Interviewer: The target is an NAD-binding protein from Actinomycetes, possibly a single domain of it: MTHGAVEMLALAGALGVDPDRFFEVIEGGPLDMGYLRAKTDLVRQGRLSPASFAVETAEKDARLIVAAGEDHGVRLDVLAAGAQRFRRAAAQGHGDEDMAASYHASFVP

The starting design is a 72-residue minibinder: GPENMTKEEKTKIVKKGFVEIAEEIPVLNIFTIVLLFVAEGFDLGLTTKELRDILRELEKEYPALIESHMNV

Where do they meet?

Designer: Binder helix 2 covers a hydrophobic patch formed by target Met8, Leu11, Ala12, Leu15, Val17 and Phe22. Helix 3 follows target Arg21 and the stretch from Glu24 to Pro30, while helix 4 reaches target Leu31 and Met33. All structures and outcomes here come from computation, not experiment. Each step is compared with the parent, the best design so far.

Interviewer: Step 1 makes p.Leu35Lys in helix 2 and p.Arg52Lys in helix 3. What happens?

Designer: It comes out far behind in the prediction, with no reliable binding mode. In the parent, Leu35 fills the hydrophobic patch and Arg52 forms a salt bridge with target Glu27. Burying lysine's charge in that patch is probably costly, though the two mutations aren't separated.

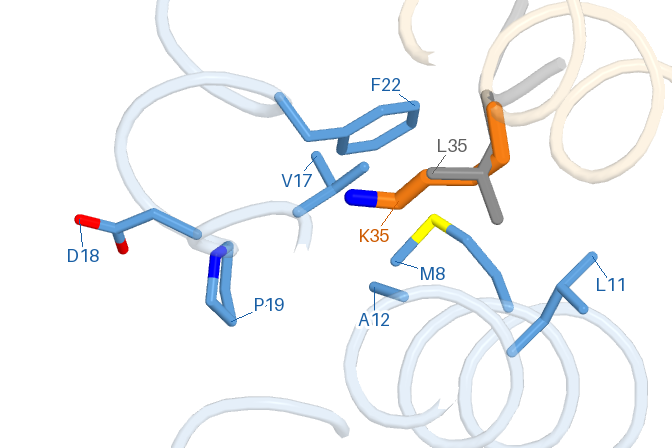
The p.Leu35Lys mutation near target Met8, Leu11 and Phe22, with the old side chain gray, the new one orange and target residues blue. In every panel, a dashed line is a polar contact in that particular model; the discussion ignores those that don't recur across predictions.

Interviewer: And p.Phe31Leu in helix 2 with p.Leu55Tyr in helix 3?

Designer: The prediction puts them far behind. Binder Phe31 lies against target Phe22, Leu31, Met33 and Leu36; leucine keeps only Leu36 and adds Met8. Binder Leu55 nestles against target Val25 and Ile26, whereas tyrosine only grazes the surface. Both replacements seem to fit poorly.

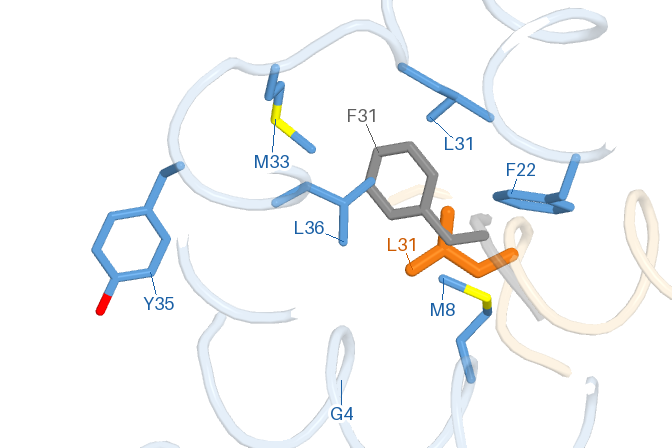
The p.Phe31Leu mutation with target Phe22, Leu31, Met33 and Leu36.

Interviewer: Step 3 combines p.Val38Ile, p.Phe42Ala, p.Arg52Glu and p.Met70Asp.

Designer: That comes out behind. Ile38 reaches more of the patch, but Ala42, also in helix 2, nearly loses target Arg21. Glu52 gives up the salt bridge to target Glu27, and Asp70 in helix 4 lets go of target Leu31 and Met33.

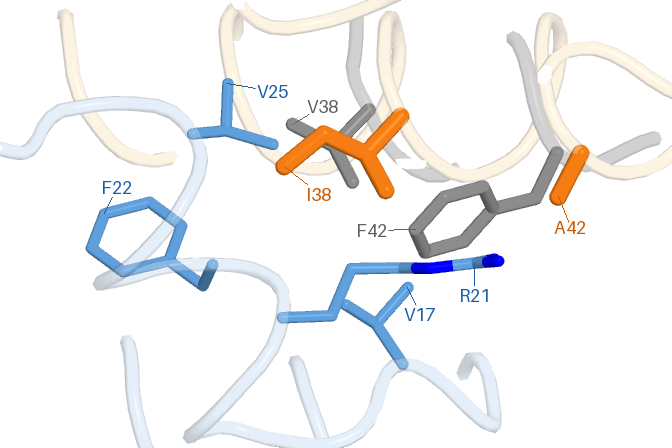
The p.Val38Ile and p.Phe42Ala mutations with target Val17, Arg21, Phe22 and Val25.

Interviewer: What about p.Leu35Ala with p.Phe42Arg?

Designer: The prediction is about level, so the parent stays. Ala35 retains only target Met8 and Phe22. Arg42 leaves target Arg21 and hydrogen bonds to the backbone of target Leu15 and Gly16, perhaps offsetting the lost packing.

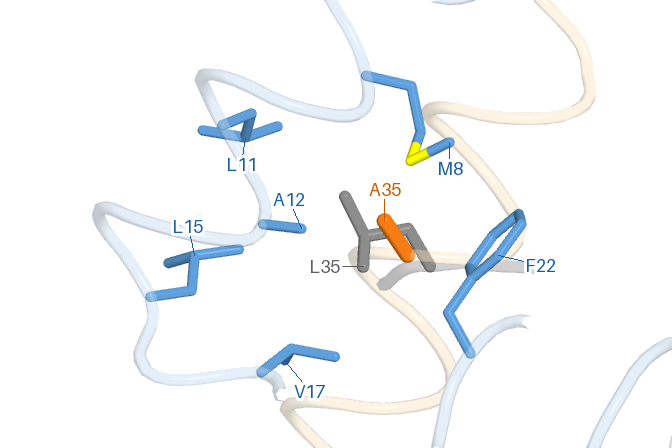
The p.Leu35Ala mutation with target Met8, Leu15 and Phe22.

Interviewer: Step 5 tries p.Ala39Tyr and p.Phe42Glu, both in helix 2.

Designer: This pair comes out ahead and becomes the parent. Ala39 hardly reaches target Leu15 and Val17, while tyrosine is long enough to rest on both. Glu42 still lies along target Arg21 and adds a salt bridge. Either could supply the gain.

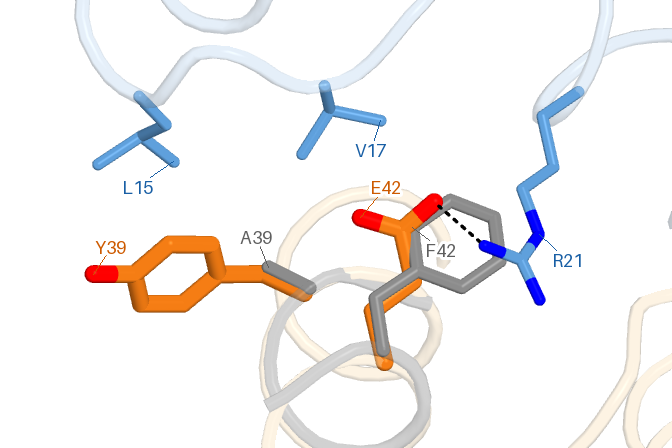
The p.Phe42Glu and p.Ala39Tyr mutations with target Leu15, Val17 and Arg21.

Interviewer: How do p.Leu36Val and p.Leu55Phe fare?

Designer: They land far behind. Binder position 36 only skims the patch either way. Phe55 trades target Ile26 for Leu31, and binder Leu51 and Arg56 lose contacts nearby. As with tyrosine, I suspect a ring at 55 disturbs the seating of helix 3.

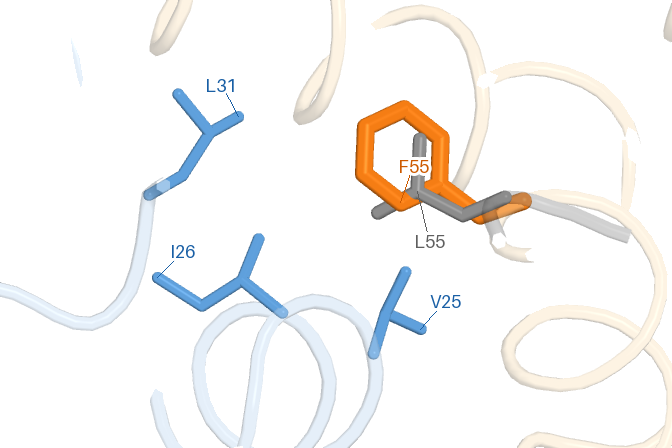
The p.Leu55Phe mutation with target Val25, Ile26 and Leu31.

Interviewer: Step 7 brings p.Asn29Phe, p.Val34Met, p.Thr48Ile and p.Arg52Pro.

Designer: Far behind in the prediction, and the binder's placement is uncertain. Isoleucine cannot make Thr48's hydrogen bond to target Arg21, methionine may crowd target Phe22 where Val34 sits, and proline could distort helix 3. No single cause is isolated.

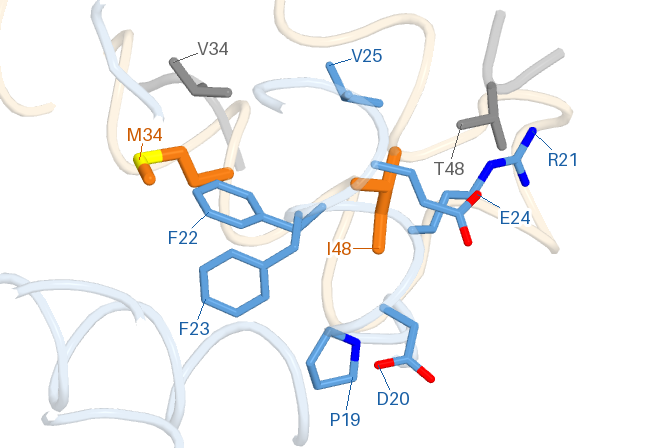
The p.Val34Met and p.Thr48Ile mutations, laid onto the earlier design's pose, with target Arg21, Phe22 and Glu24.

Interviewer: What of p.Val27Asp, p.Thr32Val, p.Leu46Gln and p.Ser68Ala?

Designer: The set comes out ahead, and all four carry forward. In helix 2, Thr32 merely brushes target Met8, whereas Val32 settles against it, plausibly because a methyl suits methionine better than a hydroxyl does. Loop residue 46 keeps its backbone hydrogen bond to target Arg21. Binder positions 27 and 68 make no lasting contact, but may still contribute.

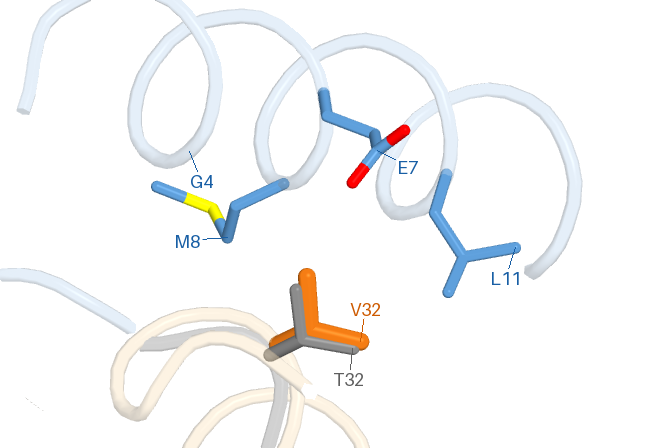
The p.Thr32Val mutation with target Met8 and Leu11.

Interviewer: Step 9 has p.Phe31Asp, p.Leu35Val, p.Leu36Val and p.Thr47Tyr.

Designer: It falls far behind, without a trustworthy predicted complex. Binder Phe31 and Leu35 both meet target Met8 and Phe22, so charging one and shortening the other probably undermines the hydrophobic centre.

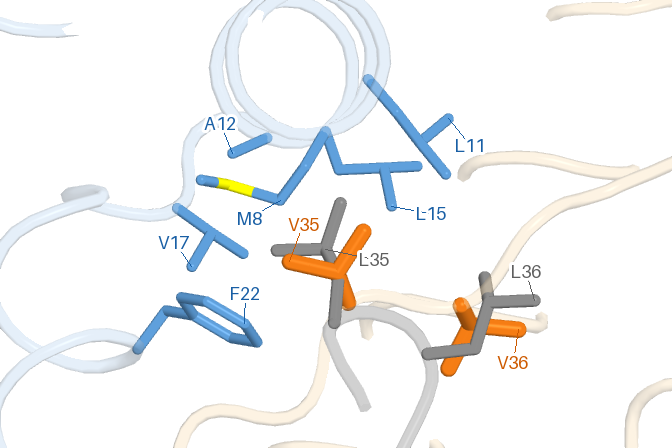
The p.Leu35Val and p.Leu36Val mutations with target Met8, Leu11 and Phe22.

Interviewer: And p.Val34Gly with p.Leu51Phe?

Designer: The prediction leaves these far behind too, with no dependable placement. Glycine removes the side chain that meets target Phe22 and may loosen helix 2. In helix 3, phenylalanine may be too bulky for Leu51's spot against target Val25.

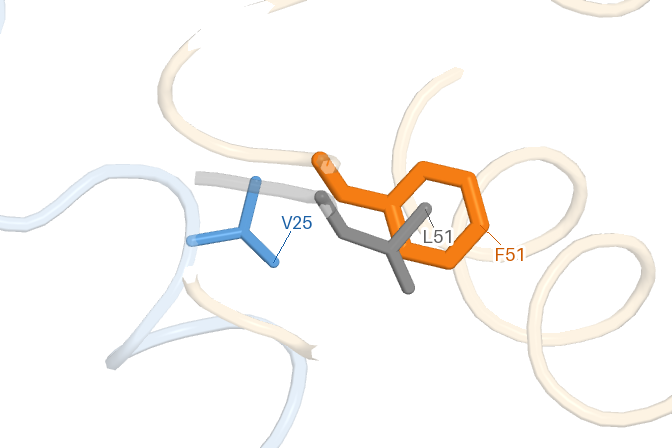
The p.Leu51Phe mutation with target Val25.

Interviewer: Step 11 joins p.Leu36Phe, p.Thr47Ile, p.Glu59Ser and p.Asn71Val.

Designer: They come out far behind, and no convincing complex emerges. Binder Glu59 rests on target Pro30 in the parent, but the other three hardly meet the target. The contacts don't explain so large a drop.

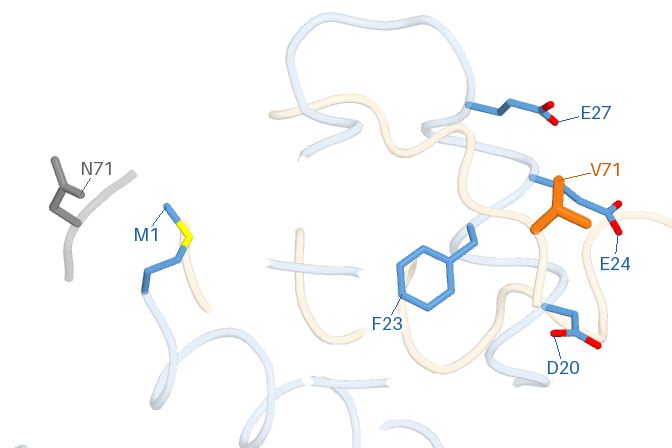
The p.Asn71Val mutation, laid onto the earlier design's pose, with target Met1, Phe23 and Glu27.

Interviewer: What follows from p.Glu40Leu, p.Gln46Leu, p.Thr48Ser and p.Lys60Arg?

Designer: The prediction puts this ahead, making it the parent. In helix 3, Ser48 keeps threonine's hydrogen bond to target Arg21 and adds one to Glu24, while binder Arg52 regains its salt bridge with target Glu27. That richer polar network may explain the gain. Restored Leu46 keeps its backbone bond, and positions 40 and 60 stay clear of the target.

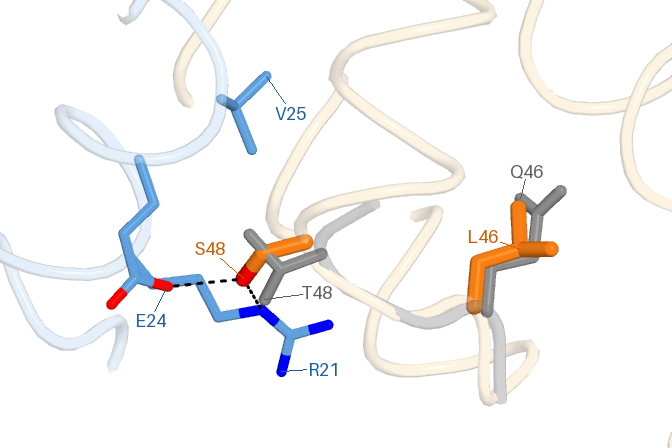
The p.Thr48Ser and p.Gln46Leu mutations with target Arg21, Glu24 and Val25.

Interviewer: Step 13 is p.Glu42Asp with p.Arg56Tyr.

Designer: It comes out behind. Asp42 preserves the salt bridge to target Arg21, so suspicion falls on helix 3. There, Arg56 donates hydrogen bonds to the backbone of target Val25, Ile26 and Glu27, and tyrosine keeps none.

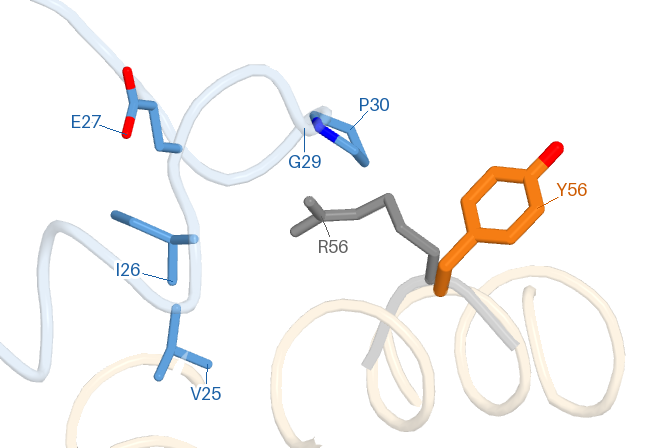
The p.Arg56Tyr mutation with target Val25, Ile26 and Glu27.

Interviewer: How about p.Ile25His, p.Asp27Glu, p.Ile33Val and p.Leu35Pro?

Designer: That variant ends up far behind. The first three positions have no stable target contact before or after. Pro35 loses target Leu11, Ala12 and Val17 and, lacking a backbone amide hydrogen, probably strains helix 2.

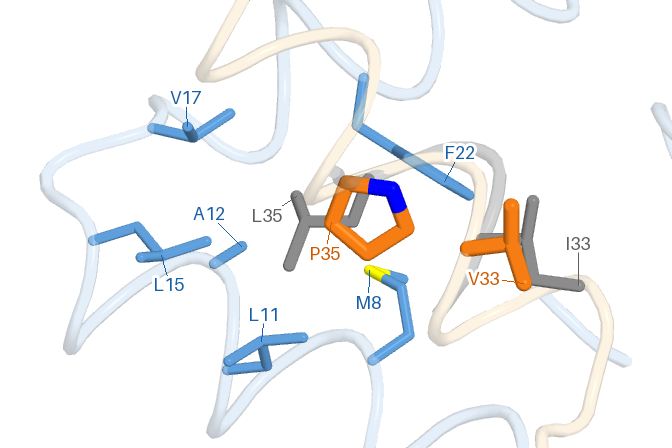
The p.Leu35Pro and p.Ile33Val mutations with target Leu11, Ala12 and Val17.

Interviewer: Step 15 pairs p.Phe31His with p.Arg52Lys.

Designer: They come out behind in the prediction. His31 loses target Met8 but gains Met33 and a hydrogen bond to the backbone of target Leu31. Lys52 keeps the salt bridge, with its backbone bond moving from target Glu24 to Glu27. Much survives, so perhaps the more polar ring suits its hydrophobic surroundings less well.

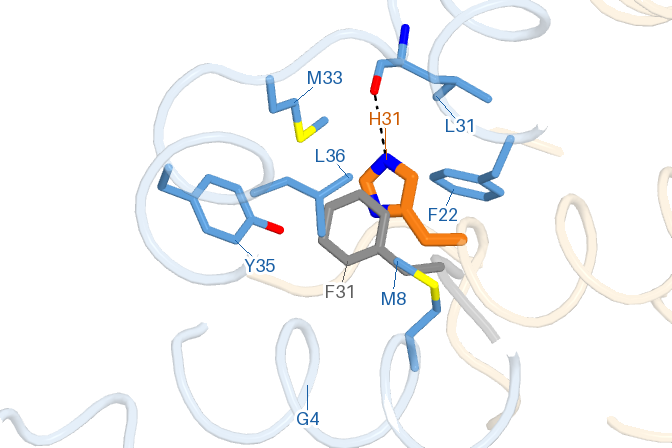
The p.Phe31His mutation with target Met8, Phe22, Leu31 and Met33.

Interviewer: And p.Val32Thr, p.Glu42Phe, p.Ser48Thr and p.Arg60Lys?

Designer: These reversions finish behind. Thr32 slackens against target Met8, Phe42 cannot form the salt bridge to target Arg21, and Thr48 loses serine's hydrogen bonds. Binder Leu46's backbone bond also goes, fitting the idea that this polar cluster matters.

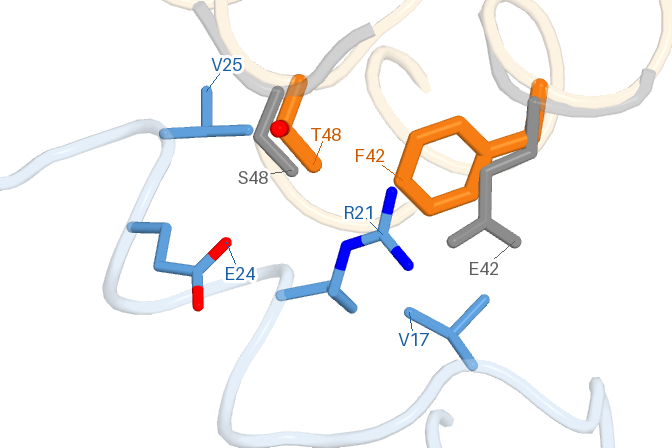
The p.Ser48Thr and p.Glu42Phe mutations with target Arg21, Glu24 and Val25.

Interviewer: Step 17 makes p.Glu8Lys, p.Val34Ile, p.Leu35Ala and p.Leu58Ile.

Designer: The prediction places it behind. Ile34 adds target Ile26, but Ala35 hardly reaches the patch, and binder positions 8 and 58 don't engage the target. Alanine came out level alongside Arg42, so its cost seems to depend on the accompanying residues.

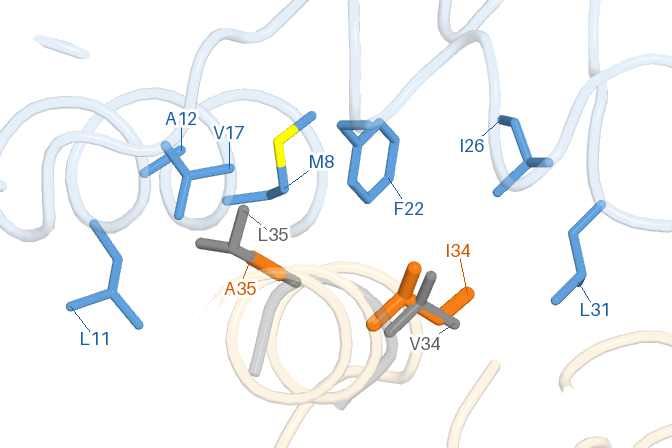
The p.Leu35Ala and p.Val34Ile mutations with target Met8, Phe22 and Ile26.

Interviewer: What do p.Leu35Gln and p.Phe37Lys do?

Designer: They come out far behind. Gln35 keeps most of leucine's contacts, but presumably buries a polar amide without a partner. Further along helix 2, Phe37 leans on target Val25, and lysine loses that contact.

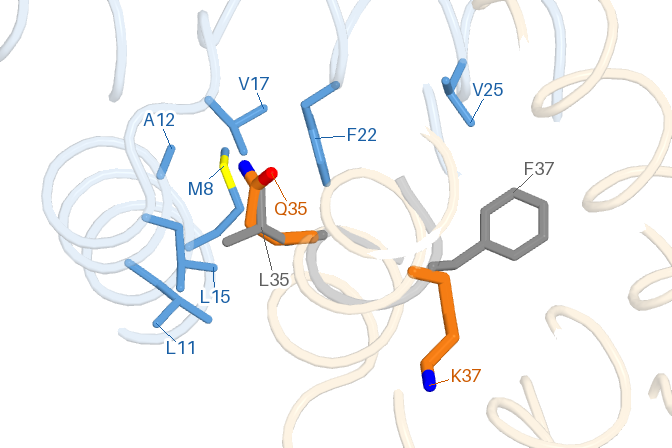
The p.Leu35Gln and p.Phe37Lys mutations with target Met8, Phe22 and Val25.

Interviewer: Step 19 combines p.Val32Ile, p.Tyr39Val, p.Glu42Phe and p.Ser48Thr.

Designer: It is behind in the prediction. Ile32 adds target Glu7 and Leu11, but Val39 is too short to cover target Leu15 and Val17. Thr48 still bonds to target Glu24, yet target Arg21 loses its salt bridge and its hydrogen bonds to binder positions 46 and 48.

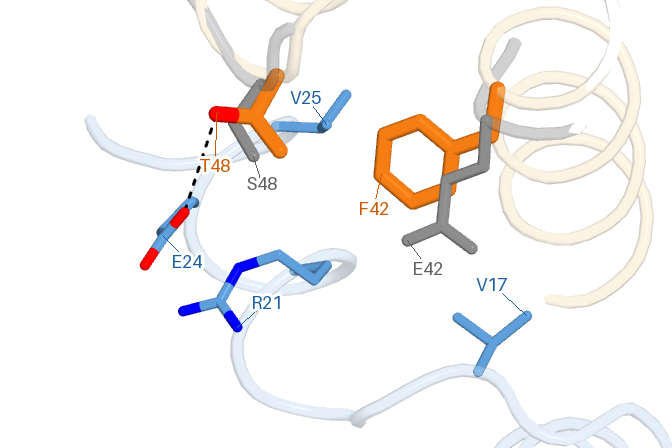
The p.Ser48Thr and p.Glu42Phe mutations with target Val17, Arg21 and Glu24.

Interviewer: Which design is best overall?

Designer: The one from step 12, which comes out far ahead of the start and has a confidently predicted interface. It carries p.Val27Asp, p.Thr32Val, p.Ala39Tyr, p.Glu40Leu, p.Phe42Glu, p.Thr48Ser, p.Lys60Arg and p.Ser68Ala.

Its sequence is: GPENMTKEEKTKIVKKGFVEIAEEIPDLNIFVIVLLFVYLGEDLGLTSKELRDILRELEREYPALIEAHMNV

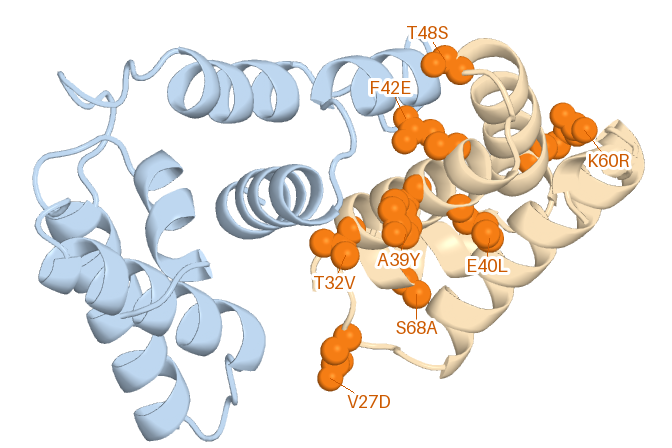
The whole final complex, with the target pale blue, the binder pale orange and side chains that differ from the start as orange spheres.

Interviewer: So what does this target want from a binder?

Designer: Mutations came in groups, so individual preferences are inferred. The predictions favor a hydrophobic face on helix 2: Phe31, Val32, Val34 and Leu35 over target Met8 and Phe22, with Tyr39 covering target Leu15 and Val17. They also favor binder Phe37, Val38, Leu51 and Leu55 around target Val25, and Met70 against target Leu31 and Met33.

At the polar edge, they favor an acid at binder position 42 for target Arg21, Ser48 bonding to target Arg21 and Glu24, and arginines at 52 and 56 for target Glu27 and the neighbouring backbone. They argue against polar or charged side chains at 31 and 35, aromatic rings at 51 and 55, and proline or glycine within the contacting helices.